Scientist: The target is a type II toxin-antitoxin system RelE/ParE family toxin from Verrucomicrobiota: MIRVLLSERIKKTAGKLPPDVREKASQAIADVGPAFGDPHQHRGLGLRKLARRSYEVRVHLQWRVVFIYDGKTLIAYDVMNHDEVLLWLRGQRK

The starting nanobody, numbered sequentially along its chain, is: QVQLVESGGGSVQPGGSLRLSCVVSGYTDSILGYGWFRQVPGKGLEWVSGILLLSGSTYYADSVKGRFTISQDNAKNTVYLQMNSLKPEDTAMYYCAAGQGYFSSRRGYDYWGKGTQVTVSS

A model of the two together, with the target as the first chain:
Amino acid sequence: MIRVLLSERIKKTAGKLPPDVREKASQAIADVGPAFGDPHQHRGLGLRKLARRSYEVRVHLQWRVVFIYDGKTLIAYDVMNHDEVLLWLRGQRK
Amino acid sequence: QVQLVESGGGSVQPGGSLRLSCVVSGYTDSILGYGWFRQVPGKGLEWVSGILLLSGSTYYADSVKGRFTISQDNAKNTVYLQMNSLKPEDTAMYYCAAGQGYFSSRRGYDYWGKGTQVTVSS
Repeated sequence: MIRVLLSERIKKTAGKLPPDVREKASQAIADVGPAFGDPHQHRGLGLRKLARRSYEVRVHLQWRVVFIYDGKTLIAYDVMNHDEVLLWLRGQRK
Repeated sequence: QVQLVESGGGSVQPGGSLRLSCVVSGYTDSILGYGWFRQVPGKGLEWVSGILLLSGSTYYADSVKGRFTISQDNAKNTVYLQMNSLKPEDTAMYYCAAGQGYFSSRRGYDYWGKGTQVTVSS
């Protein structure tokens, strides 16, 4: 089981989300720690690797929770739509 | 480290109300949720209620739905359990817990308070 931390960024974003998206994002964050590293549970949660240190969980039609993995801990970084994830990934490659 | 301190327990008659408080001190980014558990002497821990920190979503055991309300005040680092329409069966030691979970499994809770006694008797 991996430990999950909340970023200050996601705490601010959560207050701006539609209530149903916030609920689903919060649930996904709580579920990901026990499931991390088990391919069957990854598929059940919709957990996908985006890059060497980045993962996402789709929590709504257009919303994803983005995680940063540091080799020991997952940081729930932010909630983004699809286009925001793509922009964020490009910034990570700089 | 994280410390949890409960208060607000006491003796009431059936039908009465109590509000439990749980003050959280110390700090960890690893707290995703809070829960309330209770224990009658000689029996196991029973989950009562849970709340997710980020969304504020609340969850209840069937035995307390409609009577108990969990809430949080992040500015005061405090979790509450409002208990209404109390029954003798609600008599127990009540514990506040915090961790990576929010519902019935105590495995999701890393930090525990020492408890506060609630007694409901005529």

Colleague: The structures and binding effects here, however plausible, are computed rather than measured.

Scientist: The first step is S30R+D110S. The binder's Ser30 in CDR1 rests against target Arg3, and its Asp110 in CDR3 forms a salt bridge with that arginine. Does the pair improve predicted complementarity?

Colleague: No, predicted binding worsens greatly, and no reliable pose emerges. Adding a positive charge near Arg3 while removing its negative partner is probably unfavorable, though neither change is isolated. The starting design remains the template.

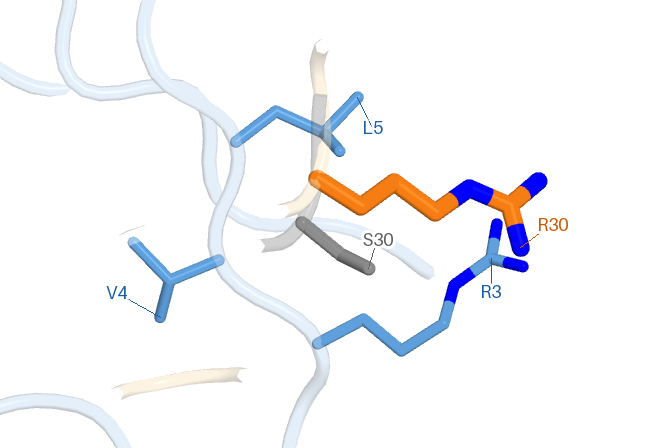
S30R beside target Arg3, Val4 and Leu5, with the old side chain gray, the new one orange and target residues blue. The close-ups each come from a single predicted structure, whose polar contacts are dashed; some don't hold up in repeat predictions, and the text doesn't count them.

Scientist: S57L replaces a CDR2 serine that only grazes target Glu23. Is predicted binding stronger or weaker?

Colleague: Stronger, so this becomes the template. Leu57 lies against target Glu23 and Gln27, although binder Ser30 loses its packing with Arg3. Leucine probably reaches the carbon stems of those polar side chains better than serine can.

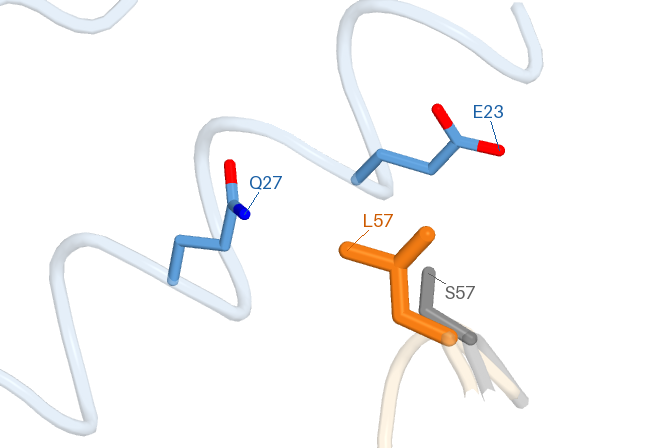
S57L with target Glu23 and Gln27.

Scientist: L52N+L57R alters two CDR2 leucines: Leu52 touches target Ser26 and Gln27, and Leu57 touches Glu23 and Gln27. Summarise the expected effect.

Colleague: Much reduced binding, with no dependable pose, so both leucines stay. This patch may prefer nonpolar cover to polar partners, but either change could be responsible.

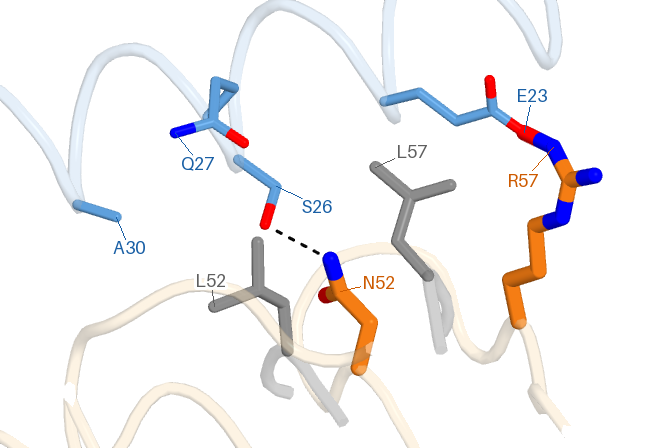
L52N+L57R with target Glu23, Ser26, Gln27 and Ala30.

Scientist: D29Y+L32I is in CDR1. Asp29 has a backbone hydrogen bond to target Leu6 and a salt bridge to Lys11, but sits near the like-charged Glu8. Leu32 touches target Leu6 and Ile29. Does the fit improve?

Colleague: Yes, modelled binding improves, and both changes are kept. Tyr29 retains the backbone bond and leans on target Leu5, while Ile32 meets target Val4, Ile29 and Ala30. Binder Tyr102 also gains a hydrogen bond to target Asp31. New packing and less repulsion may outweigh the lost salt bridge, but neither change can be credited alone.

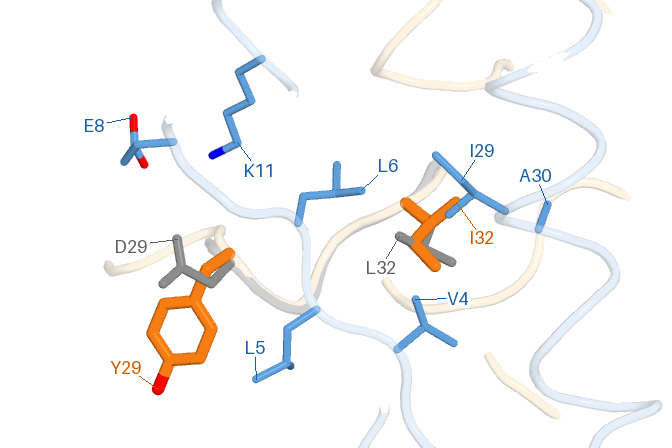
D29Y+L32I with target Val4, Leu5, Leu6, Glu8, Lys11, Ile29 and Ala30.

Scientist: In S30G+Y102N, Ser30 only brushes target Arg3, Val4 and Leu5, while Tyr102 in CDR3 covers target Ala30 and hydrogen-bonds to Gln27 and Asp31. Stronger or weaker?

Colleague: Weaker in the prediction, so the template stands. Gly30 makes little contact, Asn102 has no lasting partner, and binder Tyr29 loses its backbone bond to target Leu6. Asparagine may be too short, and glycine may loosen CDR1.

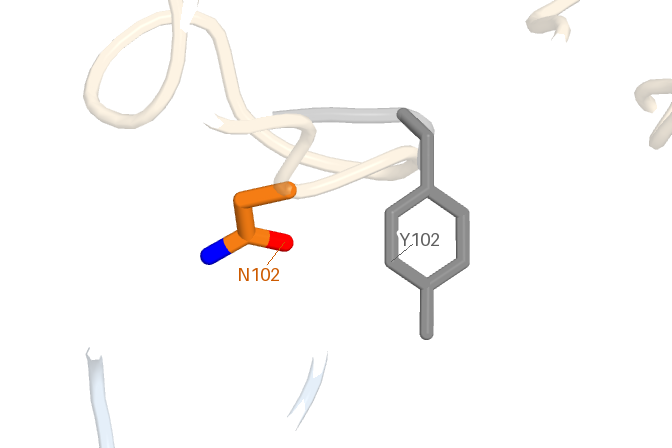
Y102N, with the old binder laid onto the new pose and no target residue close enough to draw.

Scientist: I32F replaces the CDR1 isoleucine nestled against target Val4, Ile29 and Ala30. What is the predicted consequence?

Colleague: Sharply reduced binding, without a credible pose, so Ile32 stays. This hydrophobic site accepts leucine and isoleucine but probably lacks room for an aromatic ring.

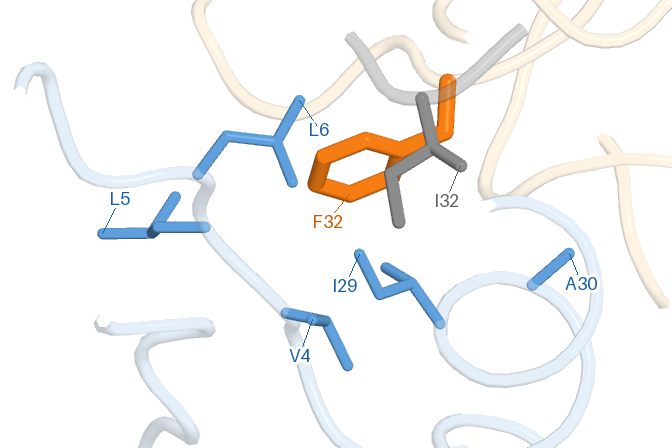
I32F with target Val4, Leu5, Leu6, Ile29 and Ala30.

Scientist: Gln100 in CDR3 lies along target Arg3 and Val4 and hydrogen-bonds to the Val4 backbone. Does Q100E improve complementarity?

Colleague: No, computed binding is far worse, no pose is trustworthy, and the change is dropped. Glutamine's amide can donate a hydrogen bond and charged glutamate cannot, which may matter beside the target's backbone.

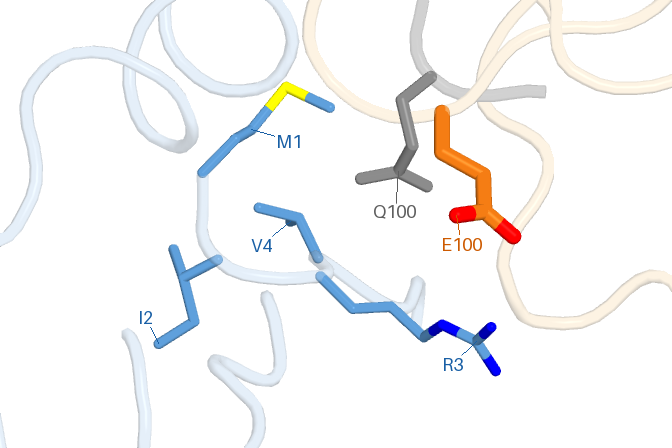
Q100E with target Met1, Ile2, Arg3 and Val4.

Scientist: Leu54 in CDR2 sits against Lys11, Ala14 and Ser26 in the target's helices. Is L54E expected to bind more strongly or more weakly?

Colleague: Much more weakly, with no convincing pose, so Leu54 stays. The cost of burying a charge probably exceeds any attraction to Lys11.

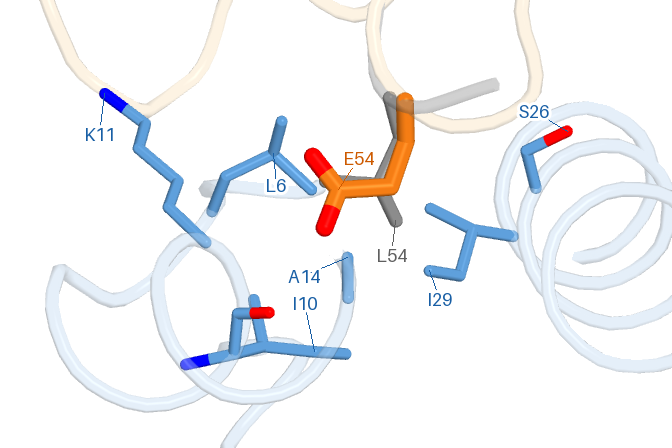
L54E laid onto the earlier design's pose, with target Leu6, Ile10, Lys11, Ala14, Ser26 and Ile29.

Scientist: Take S55T+Q100F. Ser55 in CDR2 touches target Arg22 and Glu23 and hydrogen-bonds to Ser26, while Gln100 engages target Arg3 and Val4. Sum up the effect.

Colleague: Greatly reduced predicted binding and an uncertain pose, so neither is kept. Phenylalanine cannot make glutamine's hydrogen bond, and threonine's methyl might crowd the helix, but their effects cannot be separated.

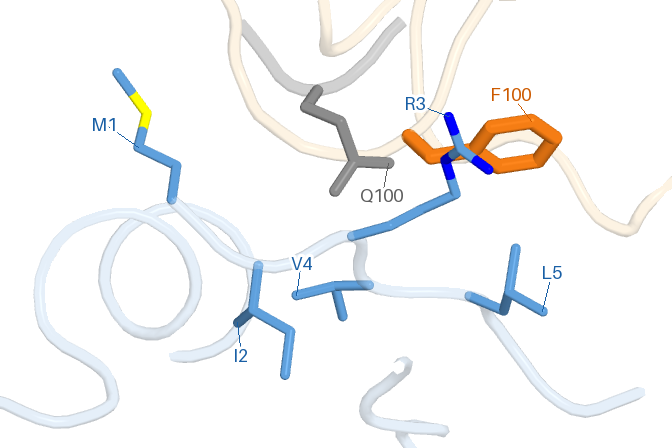
Q100F with target Met1, Ile2, Arg3, Val4 and Leu5.

Scientist: Next is Y29D+F103G. Tyr29 touches target Leu5 and bonds to the Leu6 backbone, whereas Phe103 in CDR3 has no persistent target contact. Is the interface better matched?

Colleague: Yes, predicted binding improves, giving a new template. Asp29 keeps the backbone bond and regains the salt bridge to target Lys11, again near Glu8. Gly103 has no steady partner either. Position 29 has now gone both ways in favorable pairs, so the contacts do not settle what helps.

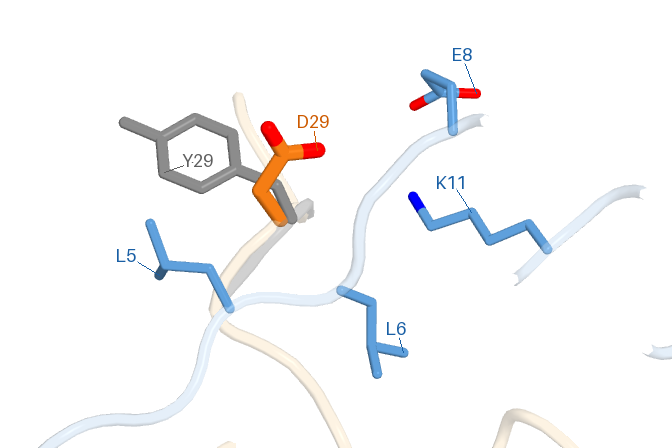
Y29D with target Leu5, Leu6, Glu8 and Lys11.

Scientist: G108L replaces a CDR3 glycine with no stable hold on the target. Stronger or weaker?

Colleague: Stronger as modelled, and it joins the template. Leu108 reaches target Met1 and Pro34, although binder Gln100 loses its packing against Val4. Covering an unused hydrophobic patch is the likely benefit.

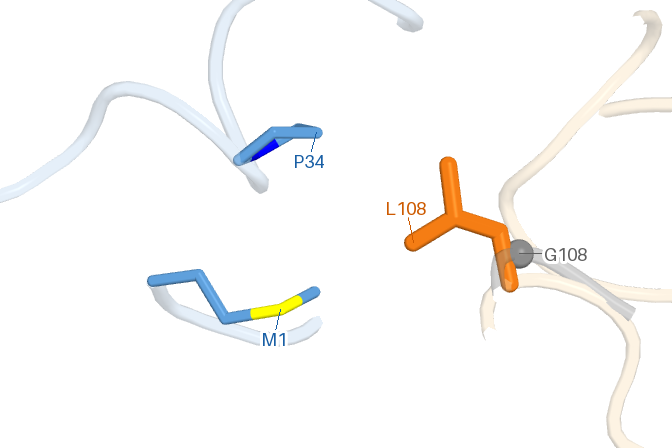
G108L with target Met1 and Pro34.

Scientist: Binder Leu54 now contacts target Ile10, Lys11, Ala14 and Ser26. How would you summarise L54S?

Colleague: Heavily reduced predicted binding, with no reliable pose, so it is discarded. Both serine and glutamate fare poorly here, suggesting that the site needs nonpolar bulk.

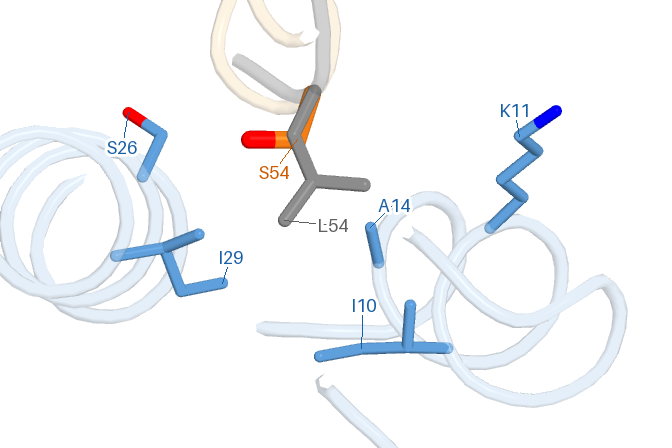
L54S laid onto the earlier design's pose, with target Ile10, Lys11, Ala14, Ser26 and Ile29.

Scientist: Tyr59 in CDR2 hydrogen-bonds to target Gln27. Does Y59P improve the fit?

Colleague: No, expected binding worsens severely, and Tyr59 stays. Pro59 has no lasting target contact, and binder Leu52 loses Gln27. Binder Leu54 trades target Ile10 and Ser26 for Leu6, while binder Ser55 gains a backbone hydrogen bond to Ser26. Besides removing tyrosine's bond, proline probably distorts CDR2.

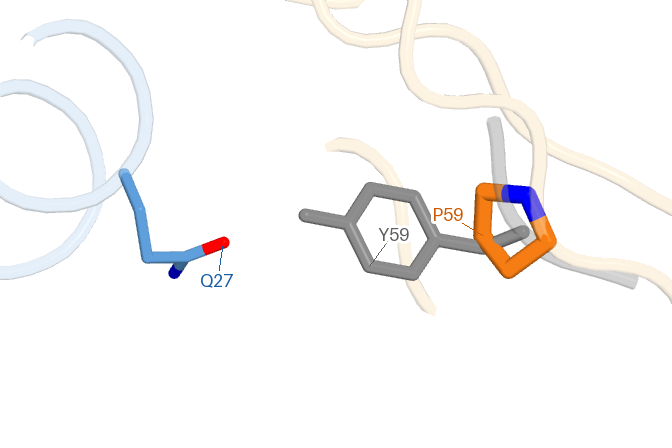
Y59P with target Gln27.

Scientist: I32L+Y34T is in CDR1, where Ile32 touches target Val4, Ile29 and Ala30, and Tyr34 has no steady target partner. Is computed binding stronger or weaker?

Colleague: Stronger, and both enter the template. Leu32 keeps those contacts and adds target Leu6, while Thr34 makes no consistent contact. Fuller packing or an indirect effect of threonine on loop shape could explain it.

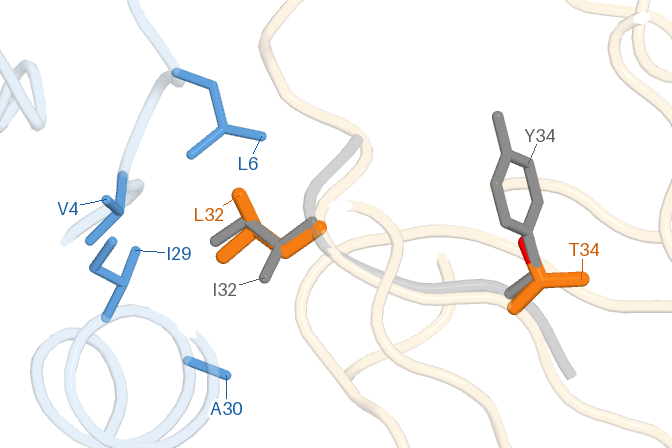
I32L+Y34T with target Val4, Leu6, Ile29 and Ala30.

Scientist: Binder Tyr102 covers target Ala30 and hydrogen-bonds to Asp31. What does Y102F mean for binding?

Colleague: A large predicted reduction, so tyrosine is retained. Phe102 still covers Ala30, but the hydrogen bond disappears, as does binder Leu52's contact with target Gln27. Only the hydroxyl is removed, so its bond to Asp31 probably matters.

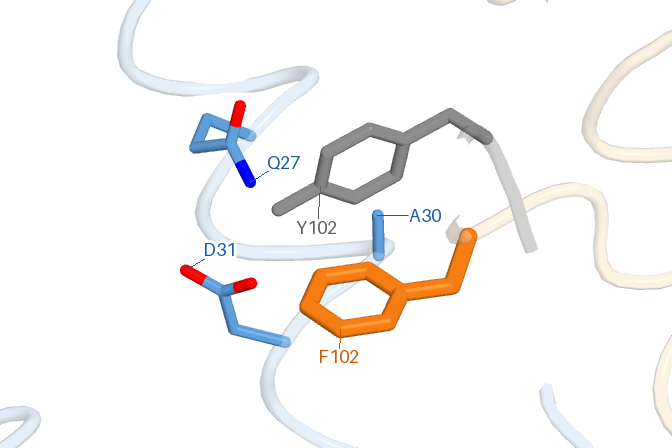
Y102F with target Gln27, Ala30 and Asp31.

Scientist: Binder Ser55 rests on target Arg22 and Glu23 and bonds to Ser26. Does S55N improve complementarity?

Colleague: No, modelled binding is much worse, and Ser55 stays. Asn55 touches Arg22 and Ser26 and still hydrogen-bonds to Ser26, but loses Glu23. Binder Leu52 trades target Gln27 for Ala30, and binder Leu54 gains a backbone hydrogen bond to Arg22. The larger side chain may displace the loop, though these exchanges hardly explain so large a drop.

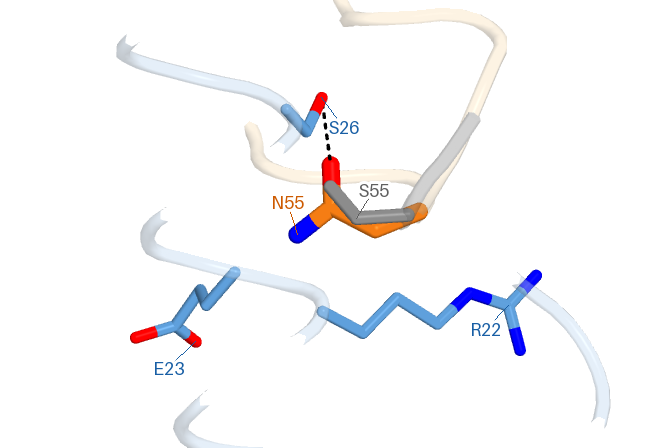
S55N with target Arg22, Glu23 and Ser26.

Scientist: S30R+S55G replaces Ser30, which skims target Arg3, Val4 and Leu5, and Ser55, which engages target Arg22, Glu23 and Ser26. Stronger or weaker?

Colleague: Far weaker by prediction, leaving the template unchanged. Arg30 meets target Leu5 and binder Gln100 gains target Met1. Gly55 makes a backbone hydrogen bond to Ser26 but loses Arg22 and Glu23. That lost packing or the added positive charge near Arg3 could be responsible.

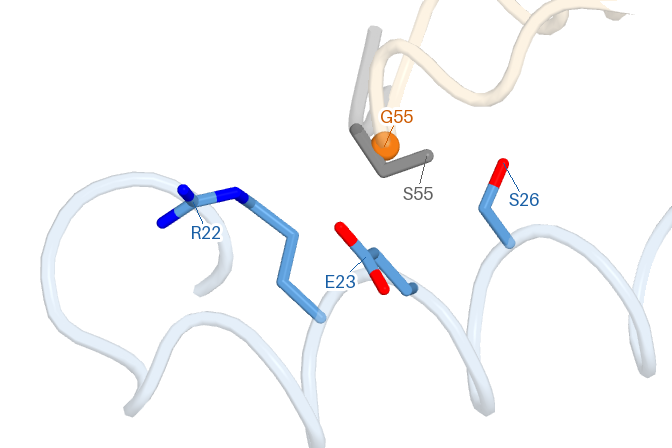
S55G with target Arg22, Glu23 and Ser26.

Scientist: Which design comes out best overall?

Colleague: The template carrying Y34T+S57L+F103G+G108L. It is predicted to bind far better than the start, with a confidently modelled interface: QVQLVESGGGSVQPGGSLRLSCVVSGYTDSILGTGWFRQVPGKGLEWVSGILLLSGLTYYADSVKGRFTISQDNAKNTVYLQMNSLKPEDTAMYYCAAGQGYGSSRRLYDYWGKGTQVTVSS

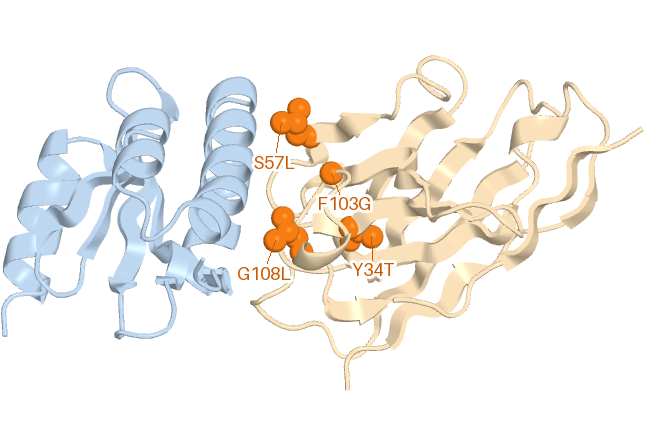
The whole final complex, with the target pale blue, the binder pale orange and side chains that differ from the start as orange spheres.

Scientist: What does this target want from a binder?

Colleague: The predictions favor aliphatic packing. Binder Leu32 fits against target Val4, Leu6, Ile29 and Ala30, a site that also tolerates isoleucine. Binder Leu52, Leu54 and Leu57 cover the target's helices, and Leu108 reaches target Met1 and Pro34.

They also favor specific polar links from binder to target: Gln100 to the Val4 backbone, the small Ser55 to Ser26, Tyr59 to Gln27, the Tyr102 hydroxyl to Asp31, and probably Asp110 to Arg3. Binder position 29 bonds to the target's Leu6 backbone as either aspartate or tyrosine.

In the binder, they argue against phenylalanine at 32, small polar or acidic residues at 54, asparagine at 55, proline at 59, glutamate at 100 and loss of the hydroxyl at 102. Arginine at 30 and polar replacements at 52 and 57 also look unfavorable, though that evidence comes only from paired changes.